# Mutating a minibinder against barstar

The target is barstar (barnase inhibitor) from Kribbella.

Target sequence: MSYELVFWQQSASQTLDPESIYQELMDERGSVPGLNDIPVDAFLDALVASFPGASREANGASEWLTWVSPTQRAGLEVTWSRHHLRADCRGMSGDNMNRIVNVAIGLGCPLYDPQVGERFAFDGH

Starting minibinder: DDLRPGDVVEFIMSVKFRGVYYKVAFARRNGRLLMFIYRIERDASGKPVPTLLLSVEVTDEEAERIAEFIRRNADQVIEIRPPR

Computed backbone of the complex, before any changes:
């Protein structure tokens, strides 16, 4: 039904395996020792540019980005912290998900795909 | 034979096909292009565990055709390439 994409940037001092980092990010809500701050505003700006009609929404202290495709078949919900960004994709094509991944690569935030348990950080960070 | 630390990964596909997740990796080893296919299962704690199903040398043309076949027939595909 949905596909989850998670992005972070880590220092060379971080030694935990990617699944362990992912679990800590999900439990601690976005602050894990050994992770770098990510450029959240630049990331969100690039996502808005890539998905016209995306909007930032808020409810109390919570904030997120949403997008719905023109046909309403696909949707995207983005949440973040200082150490990570999470995209929850519903009905999205591989091409659209690759757009998100490519934005993140350009900002130094490699993908962790928790469906397959793989971090795609080809040069270590 | 599995992917090794010295292999130069050219791209990886995260693939969902008929409800099952796979990882397909294309990597160079000593000038030869190798394809690795893993099935992803979950252990008792829910952690993803890859099992190697196939390791085979392919030509560049074969890799392109296989990747295209996967894109057309899989439920979902994410292609990841190293940054240039």
């Amino acid at each position: 039904m949905s596909y989850e994409l998670v992005f972070w940037q880590q220092s060379a001092s971080q030694t935990l395996d990617p699944e362990s980092i992912y679990q800590e990010l999900m439990d601690e809500r976005g602050s894990v020792p050994g992770l770098n701050d990510i450029p959240v505003d630049a990331f969100l700006d690039a996502l808005v540019a890539s998905f016209p009609g995306a909007s930032r929404e808020a409810n109390g202290a919570s904030e997120w980005l949403t997008w719905v495709s023109p046909t309403q078949r696909a949707g995207l919900e983005v949440t973040w912290s200082r150490h990570h960004l999470r995209a929850d994709c519903r009905g999205m094509s591989g091409d659209n998900m690759n757009r998100i991944v490519n934005v993140a690569i350009g900002l130094g935030c490699p993908l962790y795909d928790p469906q397959v348990g793989e971090r795609f950080a080809f040069d270590g960070h | 034979d599995d992917l090794r630390p010295g292999d130069v990964v050219e791209f990886i596909m995260s693939v969902k096909f008929r409800g099952v997740y796979y990882k397909v990796a294309f990597a160079r080893r000593n000038g030869r292009l190798l394809m690795f296919i893993y099935r992803i299962e979950r252990d008792a704690s829910g952690k993803p565990v890859p099992t190697l199903l196939l390791s085979v040398e392919v030509t560049d043309e074969e890799a392109e055709r296989i990747a295209e076949f996967i894109r057309r027939n899989a439920d979902q595909v994410i292609e990841i390439r190293p940054p240039r």

All structures and outcomes here are computed predictions, and none has been checked by experiment.

## Pro48→Thr

What does threonine do in place of Pro48, on the binder's fourth strand? The design ranks about the same. Both residues rest against the target's Val116 and Gly117. Threonine adds hydrogen bonds to target Glu19, but binder Arg42 loses one to the backbone of target Gln115, perhaps cancelling the gain. The starting design remains the parent sequence, which changes only when a variant ranks higher.

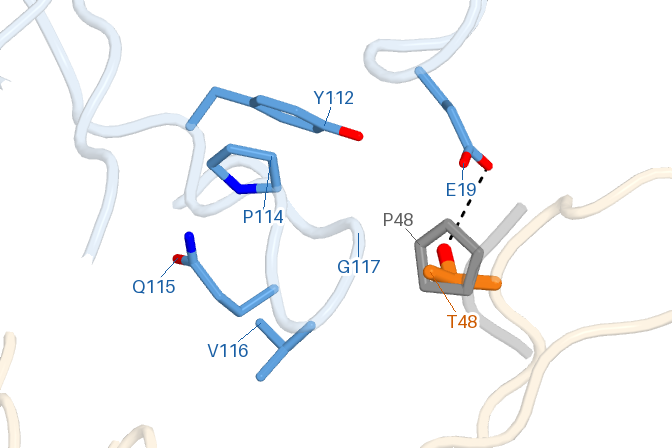
Pro48→Thr near target Glu19, Val116 and Gly117, with the old side chain gray, the new one orange and target residues blue. The close-ups each come from a single predicted structure, whose polar contacts are dashed; the discussion ignores those that don't recur across predictions.

## Lys47→Leu/Arg81→Lys

How does leucine at 47, on the fourth strand, fare alongside lysine at loop position 81? The pair ranks lower. In the parent sequence, Lys47 lies against target Glu19, while Arg81 only grazes the target. The variant cannot be placed reliably, and neither mutation can be singled out.

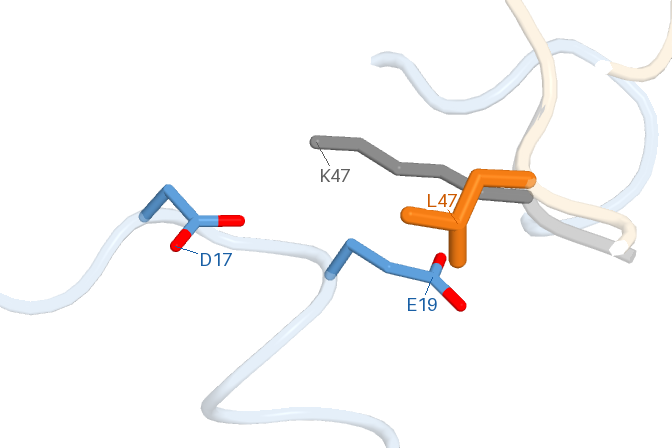
Lys47→Leu with target Asp17 and Glu19.

## Lys16→Arg

Does arginine at 16, on the first strand, make a difference? The ranking is essentially unchanged. Lysine hardly reaches target Met1, whereas arginine leans on it and hydrogen-bonds to the backbone of target Ser2. Binder Lys47 also gains a salt bridge to target Asp17. Chain ends are often mobile, which may limit the value of arginine's contacts.

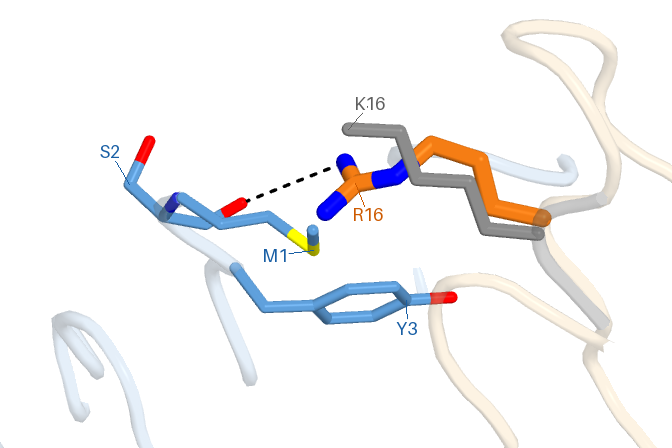
Lys16→Arg with target Met1, Ser2 and Tyr3.

## Lys16→Arg/Gln76→Ser

What if that arginine comes with serine at 76, on the fifth strand? The calculation has no clear preference. Arg16 again meets target Met1. The short serine gives up glutamine's packing against target Tyr3 and Met97 and its hydrogen bond to the backbone of target Met92, suggesting that these contacts are dispensable here.

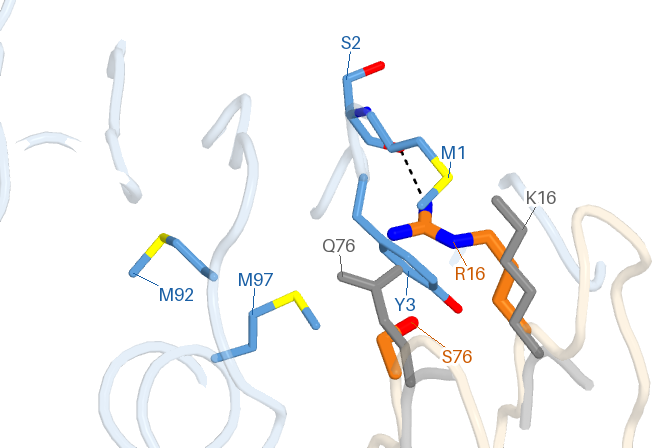
Lys16→Arg/Gln76→Ser with target Met1, Tyr3, Met92 and Met97.

## Ser14→Arg

What happens when the first strand's small Ser14 becomes arginine? It comes out about level with the parent sequence. Serine hydrogen-bonds to target Asp113 and touches Val116. Arginine forms a salt bridge with that aspartate, hydrogen-bonds to target Tyr3 and meets Phe120. Confining a long, charged side chain may offset those gains.

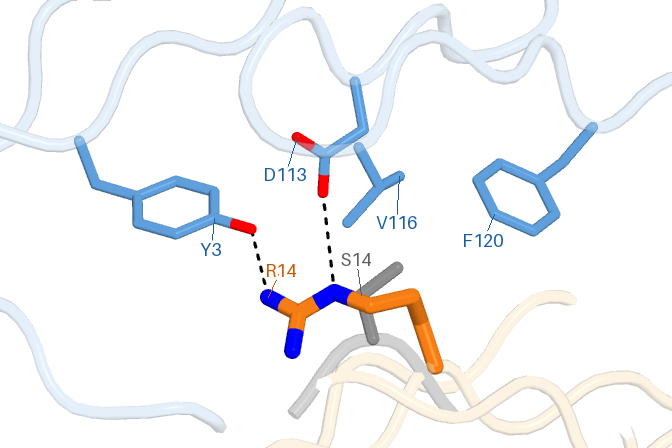
Ser14→Arg with target Tyr3, Asp113, Val116 and Phe120.

## Ser14→Glu

And glutamate in the same place? This variant is expected to be a stronger binder and becomes the parent sequence. Glu14 hydrogen-bonds to target Tyr3 and lies against Phe120, although it brings a negative charge close to target Asp113 and some packing is lost elsewhere. Reaching the aromatic residues may help, but arginine reaches them too, so the contacts do not explain the preference.

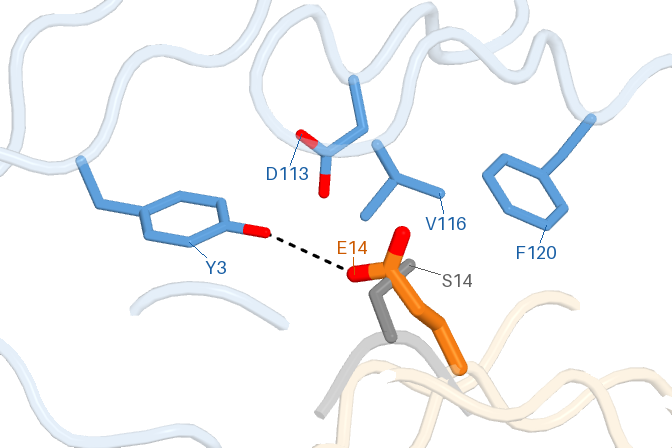
Ser14→Glu with target Tyr3, Asp113, Val116 and Phe120.

## Tyr21→Ile

How does isoleucine do in place of Tyr21, on the second strand? The calculation disfavors it. Tyrosine sits against target Val116, while isoleucine only skims that residue and the target's Tyr3 and Gln115. A shorter side chain that branches next to the backbone probably has trouble spanning the gap.

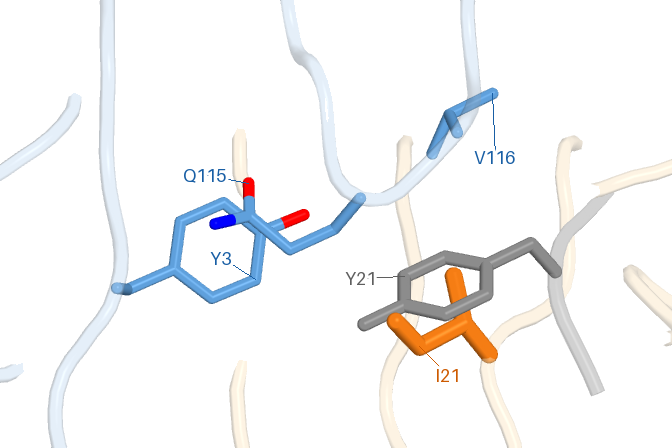
Tyr21→Ile with target Tyr3, Gln115 and Val116.

## Tyr21→Glu/Arg42→Val

What about glutamate at 21, with valine at 42 on the third strand? The design ranks far lower, and no dependable model of the complex emerges. Arg42 makes little contact in the parent sequence, while Tyr21 covers target Val116. A charge beside that nonpolar residue could be costly, but this round does not separate the mutations.

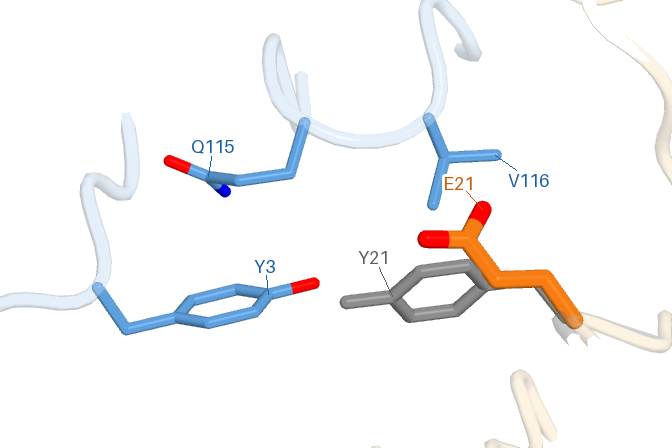
Tyr21→Glu, laid onto the earlier design's pose, with target Tyr3, Gln115 and Val116.

## Arg42→Lys/Glu79→Gln

Do two conservative swaps, lysine at 42 and glutamine at 79 on the fifth strand, matter? The result is expected to be a weaker binder. Position 42 stays at the fringe of the interface, and position 79 keeps its backbone hydrogen bond to target Asn98. Binder Ile78 and Ile80 even gain packing, so the contacts leave the drop unexplained.

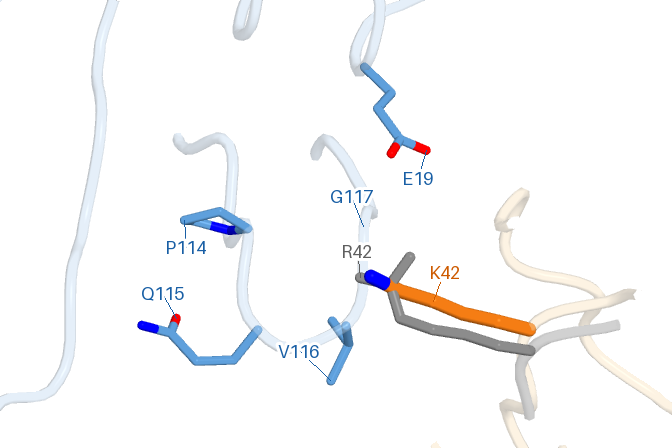
Arg42→Lys with target Glu19, Pro114, Gln115 and Val116.

## Tyr21→Val/Glu79→Ser

What comes of valine at 21 and serine at 79? The combination is strongly disfavored, and its placement on the target is uncertain. Valine may be too short to replace tyrosine against target Val116. Serine could in principle keep the backbone bond to target Asn98, but its share in the result is unknown.

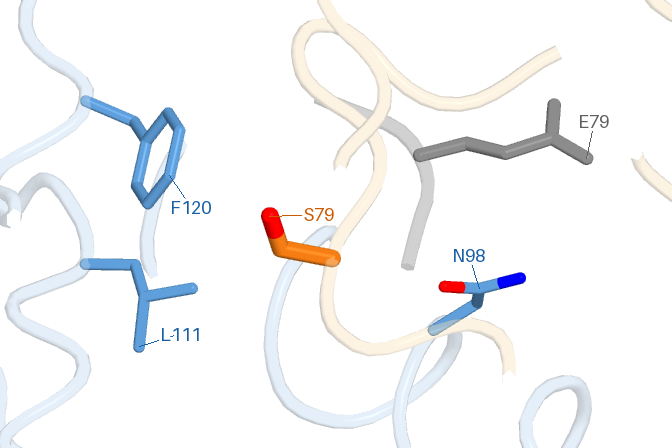
Glu79→Ser, laid onto the earlier design's pose, with target Asn98, Leu111 and Phe120.

## Glu79→Trp/Ile80→Val

How does the fifth strand take tryptophan at 79 and valine at 80? This design ranks far below the parent sequence, with no trustworthy binding geometry. Ile80 normally nestles against target Phe120 and Phe122. Trimming it may loosen that hydrophobic fit, though the bulky tryptophan could also be responsible.

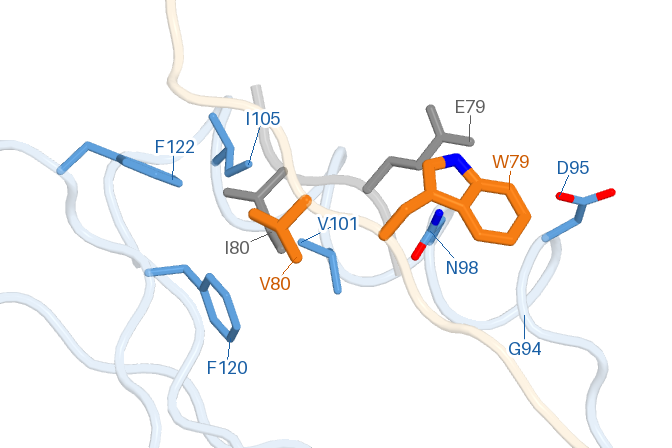
Glu79→Trp/Ile80→Val with target Asn98, Val101, Phe120 and Phe122.

## Val9→Leu

What does leucine bring to position 9, on the first strand? It ranks lower. Both valine and leucine touch target Phe122, so the contacts offer no clear cause. One possibility is that valine better suits the strand's extended backbone.

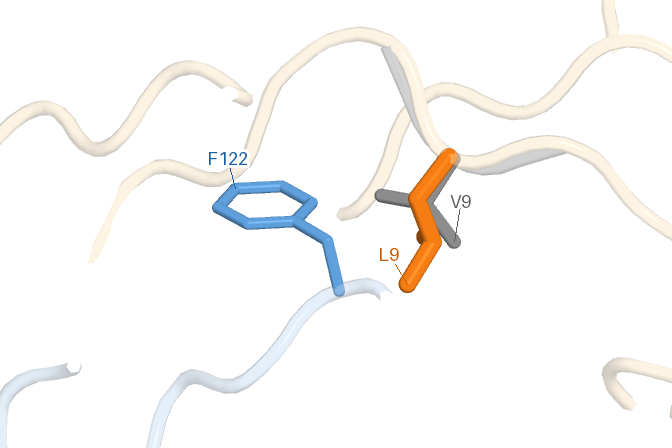
Val9→Leu with target Phe122.

## Val77→Gln

How does polar glutamine fare at 77, on the fifth strand? A weaker binder is expected. Valine brushes the target's Gly94 and Asn98, and glutamine brushes only Gly94. With so little contact at stake, the cost may lie in the binder's own structure.

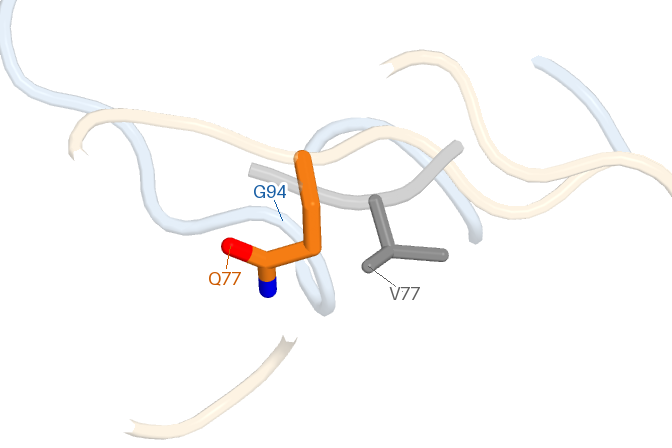
Val77→Gln with target Gly94.

## Arg81→Glu

What does reversing the charge at loop position 81 do? The calculation strongly disfavors it and cannot settle on a bound arrangement. Arg81 has only glancing contact with target Ile105 and Phe122, so lost packing is an unlikely cause. The target is acidic overall, and longer-range repulsion may contribute.

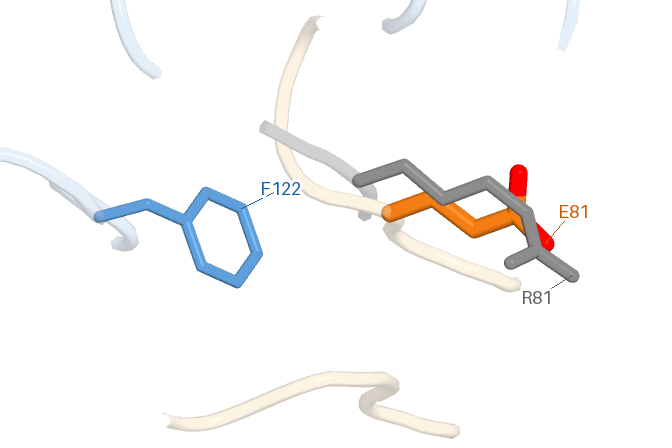
Arg81→Glu with target Phe122.

## Glu14→Ile

What if Glu14 becomes nonpolar isoleucine? The design is expected to be a much stronger binder and is the new parent sequence. Isoleucine gives up the hydrogen bond to target Tyr3 but fits against the target's Phe120 and Asp113 without a competing negative charge. Binder Lys47 also gains a salt bridge to target Glu19, and binder Pro48 meets target Gln115. Compared with serine, arginine and glutamate, a hydrophobic, strand-friendly residue appears to suit this partly aromatic surface better.

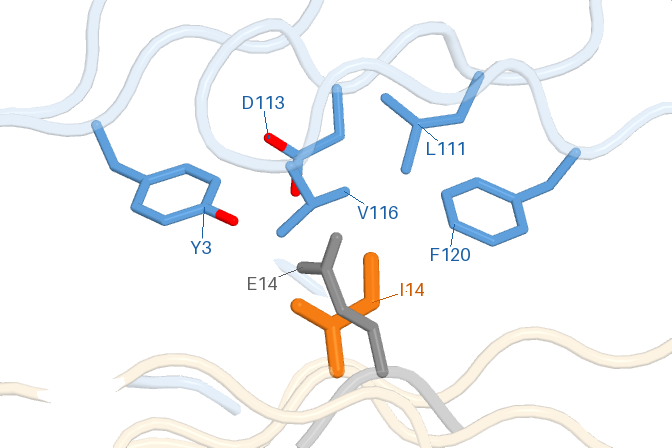
Glu14→Ile with target Tyr3, Leu111, Asp113, Val116 and Phe120.

## Lys16→Glu/Tyr21→Leu

How do glutamate at 16 and leucine at 21 fare together? They rank higher, and both are carried forward. Glu16 settles against target Met1, which lysine scarcely reaches. Leu21 trades tyrosine's contacts with target Tyr3 and Val116 for one with Gln115. Leucine branches farther from the backbone than isoleucine or valine, which may help it stay in touch, but neither mutation is tested alone.

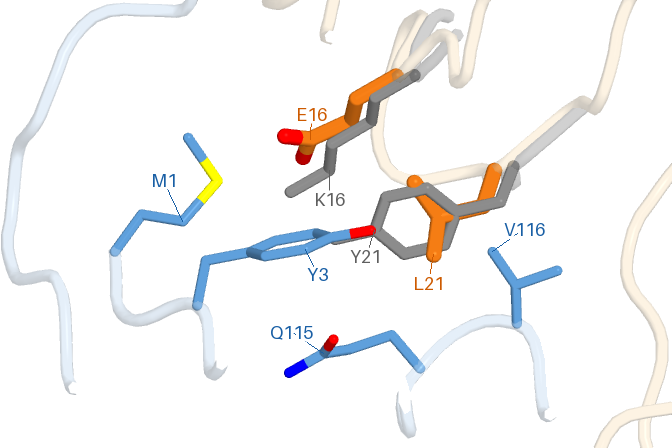
Lys16→Glu/Tyr21→Leu with target Met1, Tyr3, Gln115 and Val116.

## Ile80→Glu

What follows from putting glutamate at 80? The variant ranks far lower and has no reliable modelled position on the target. Ile80 sits among the target's Leu111, Phe120 and Phe122. A carboxylate there would probably have to shed water without finding a polar partner.

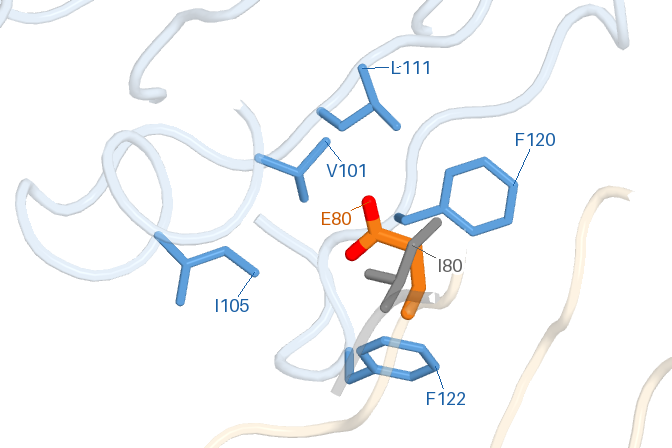
Ile80→Glu with target Leu111, Phe120 and Phe122.

## Val77→Ile

Does one extra carbon, from isoleucine at 77, change anything? It is disfavored by the calculation. Like valine, isoleucine only skirts target Gly94 and Asn98, so direct contacts do not account for the result. Valine outranks both a polar and a nonpolar replacement, perhaps because it is smaller.

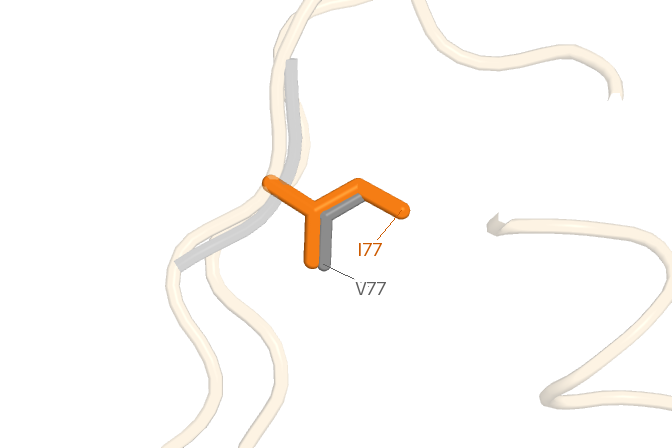
Val77→Ile, with no target residue close enough to be drawn.

## The design with Ser14→Ile/Lys16→Glu/Tyr21→Leu

The best design overall carries these three mutations, with position 14 passing through glutamate on the way. It ranks far higher than the start, and its interface is predicted with confidence.

Final sequence: DDLRPGDVVEFIMIVEFRGVLYKVAFARRNGRLLMFIYRIERDASGKPVPTLLLSVEVTDEEAERIAEFIRRNADQVIEIRPPR

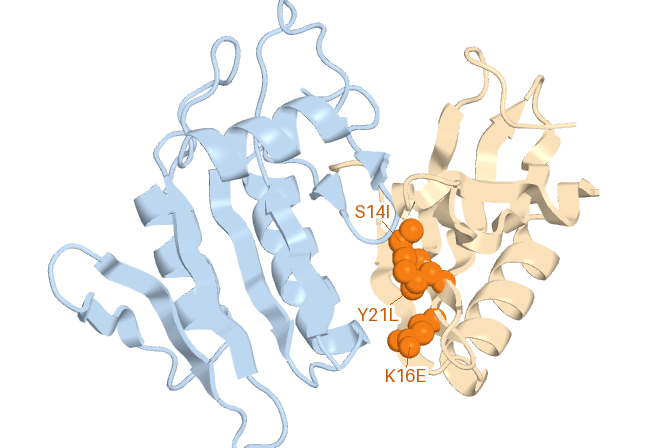
The whole final complex, with the target pale blue, the binder pale orange and side chains that differ from the start as orange spheres.

## What this target wants from a binder

The predictions favor hydrophobic side chains over the target's Leu111, Val116, Phe120 and Phe122. Binder Ile14 and Ile80 have the clearest support, and Val9, Ile12, Ile40 and Pro82 cover more of the same surface. At 14, isoleucine does better than residues offering hydrogen bonds or a salt bridge.

Around that patch, binder Lys23 and Lys47 form modelled salt bridges with target Glu118 and Glu19, respectively. Binder Ile78 lies against target Tyr3 and Met97, and the backbone of binder Glu79 hydrogen-bonds to target Asn98. Leu21 and Glu16 on the binder are favored as a pair, and position 21 seems to need enough reach to meet the target's Gln115 or Val116.

The calculations argue against glutamate at binder positions 80 or 81, isoleucine at 21, and the larger replacements tried for Val9 and Val77. They also favor keeping Val77 and Arg81 even though both hardly contact the target, so a residue at the edge of this interface is not necessarily free to change.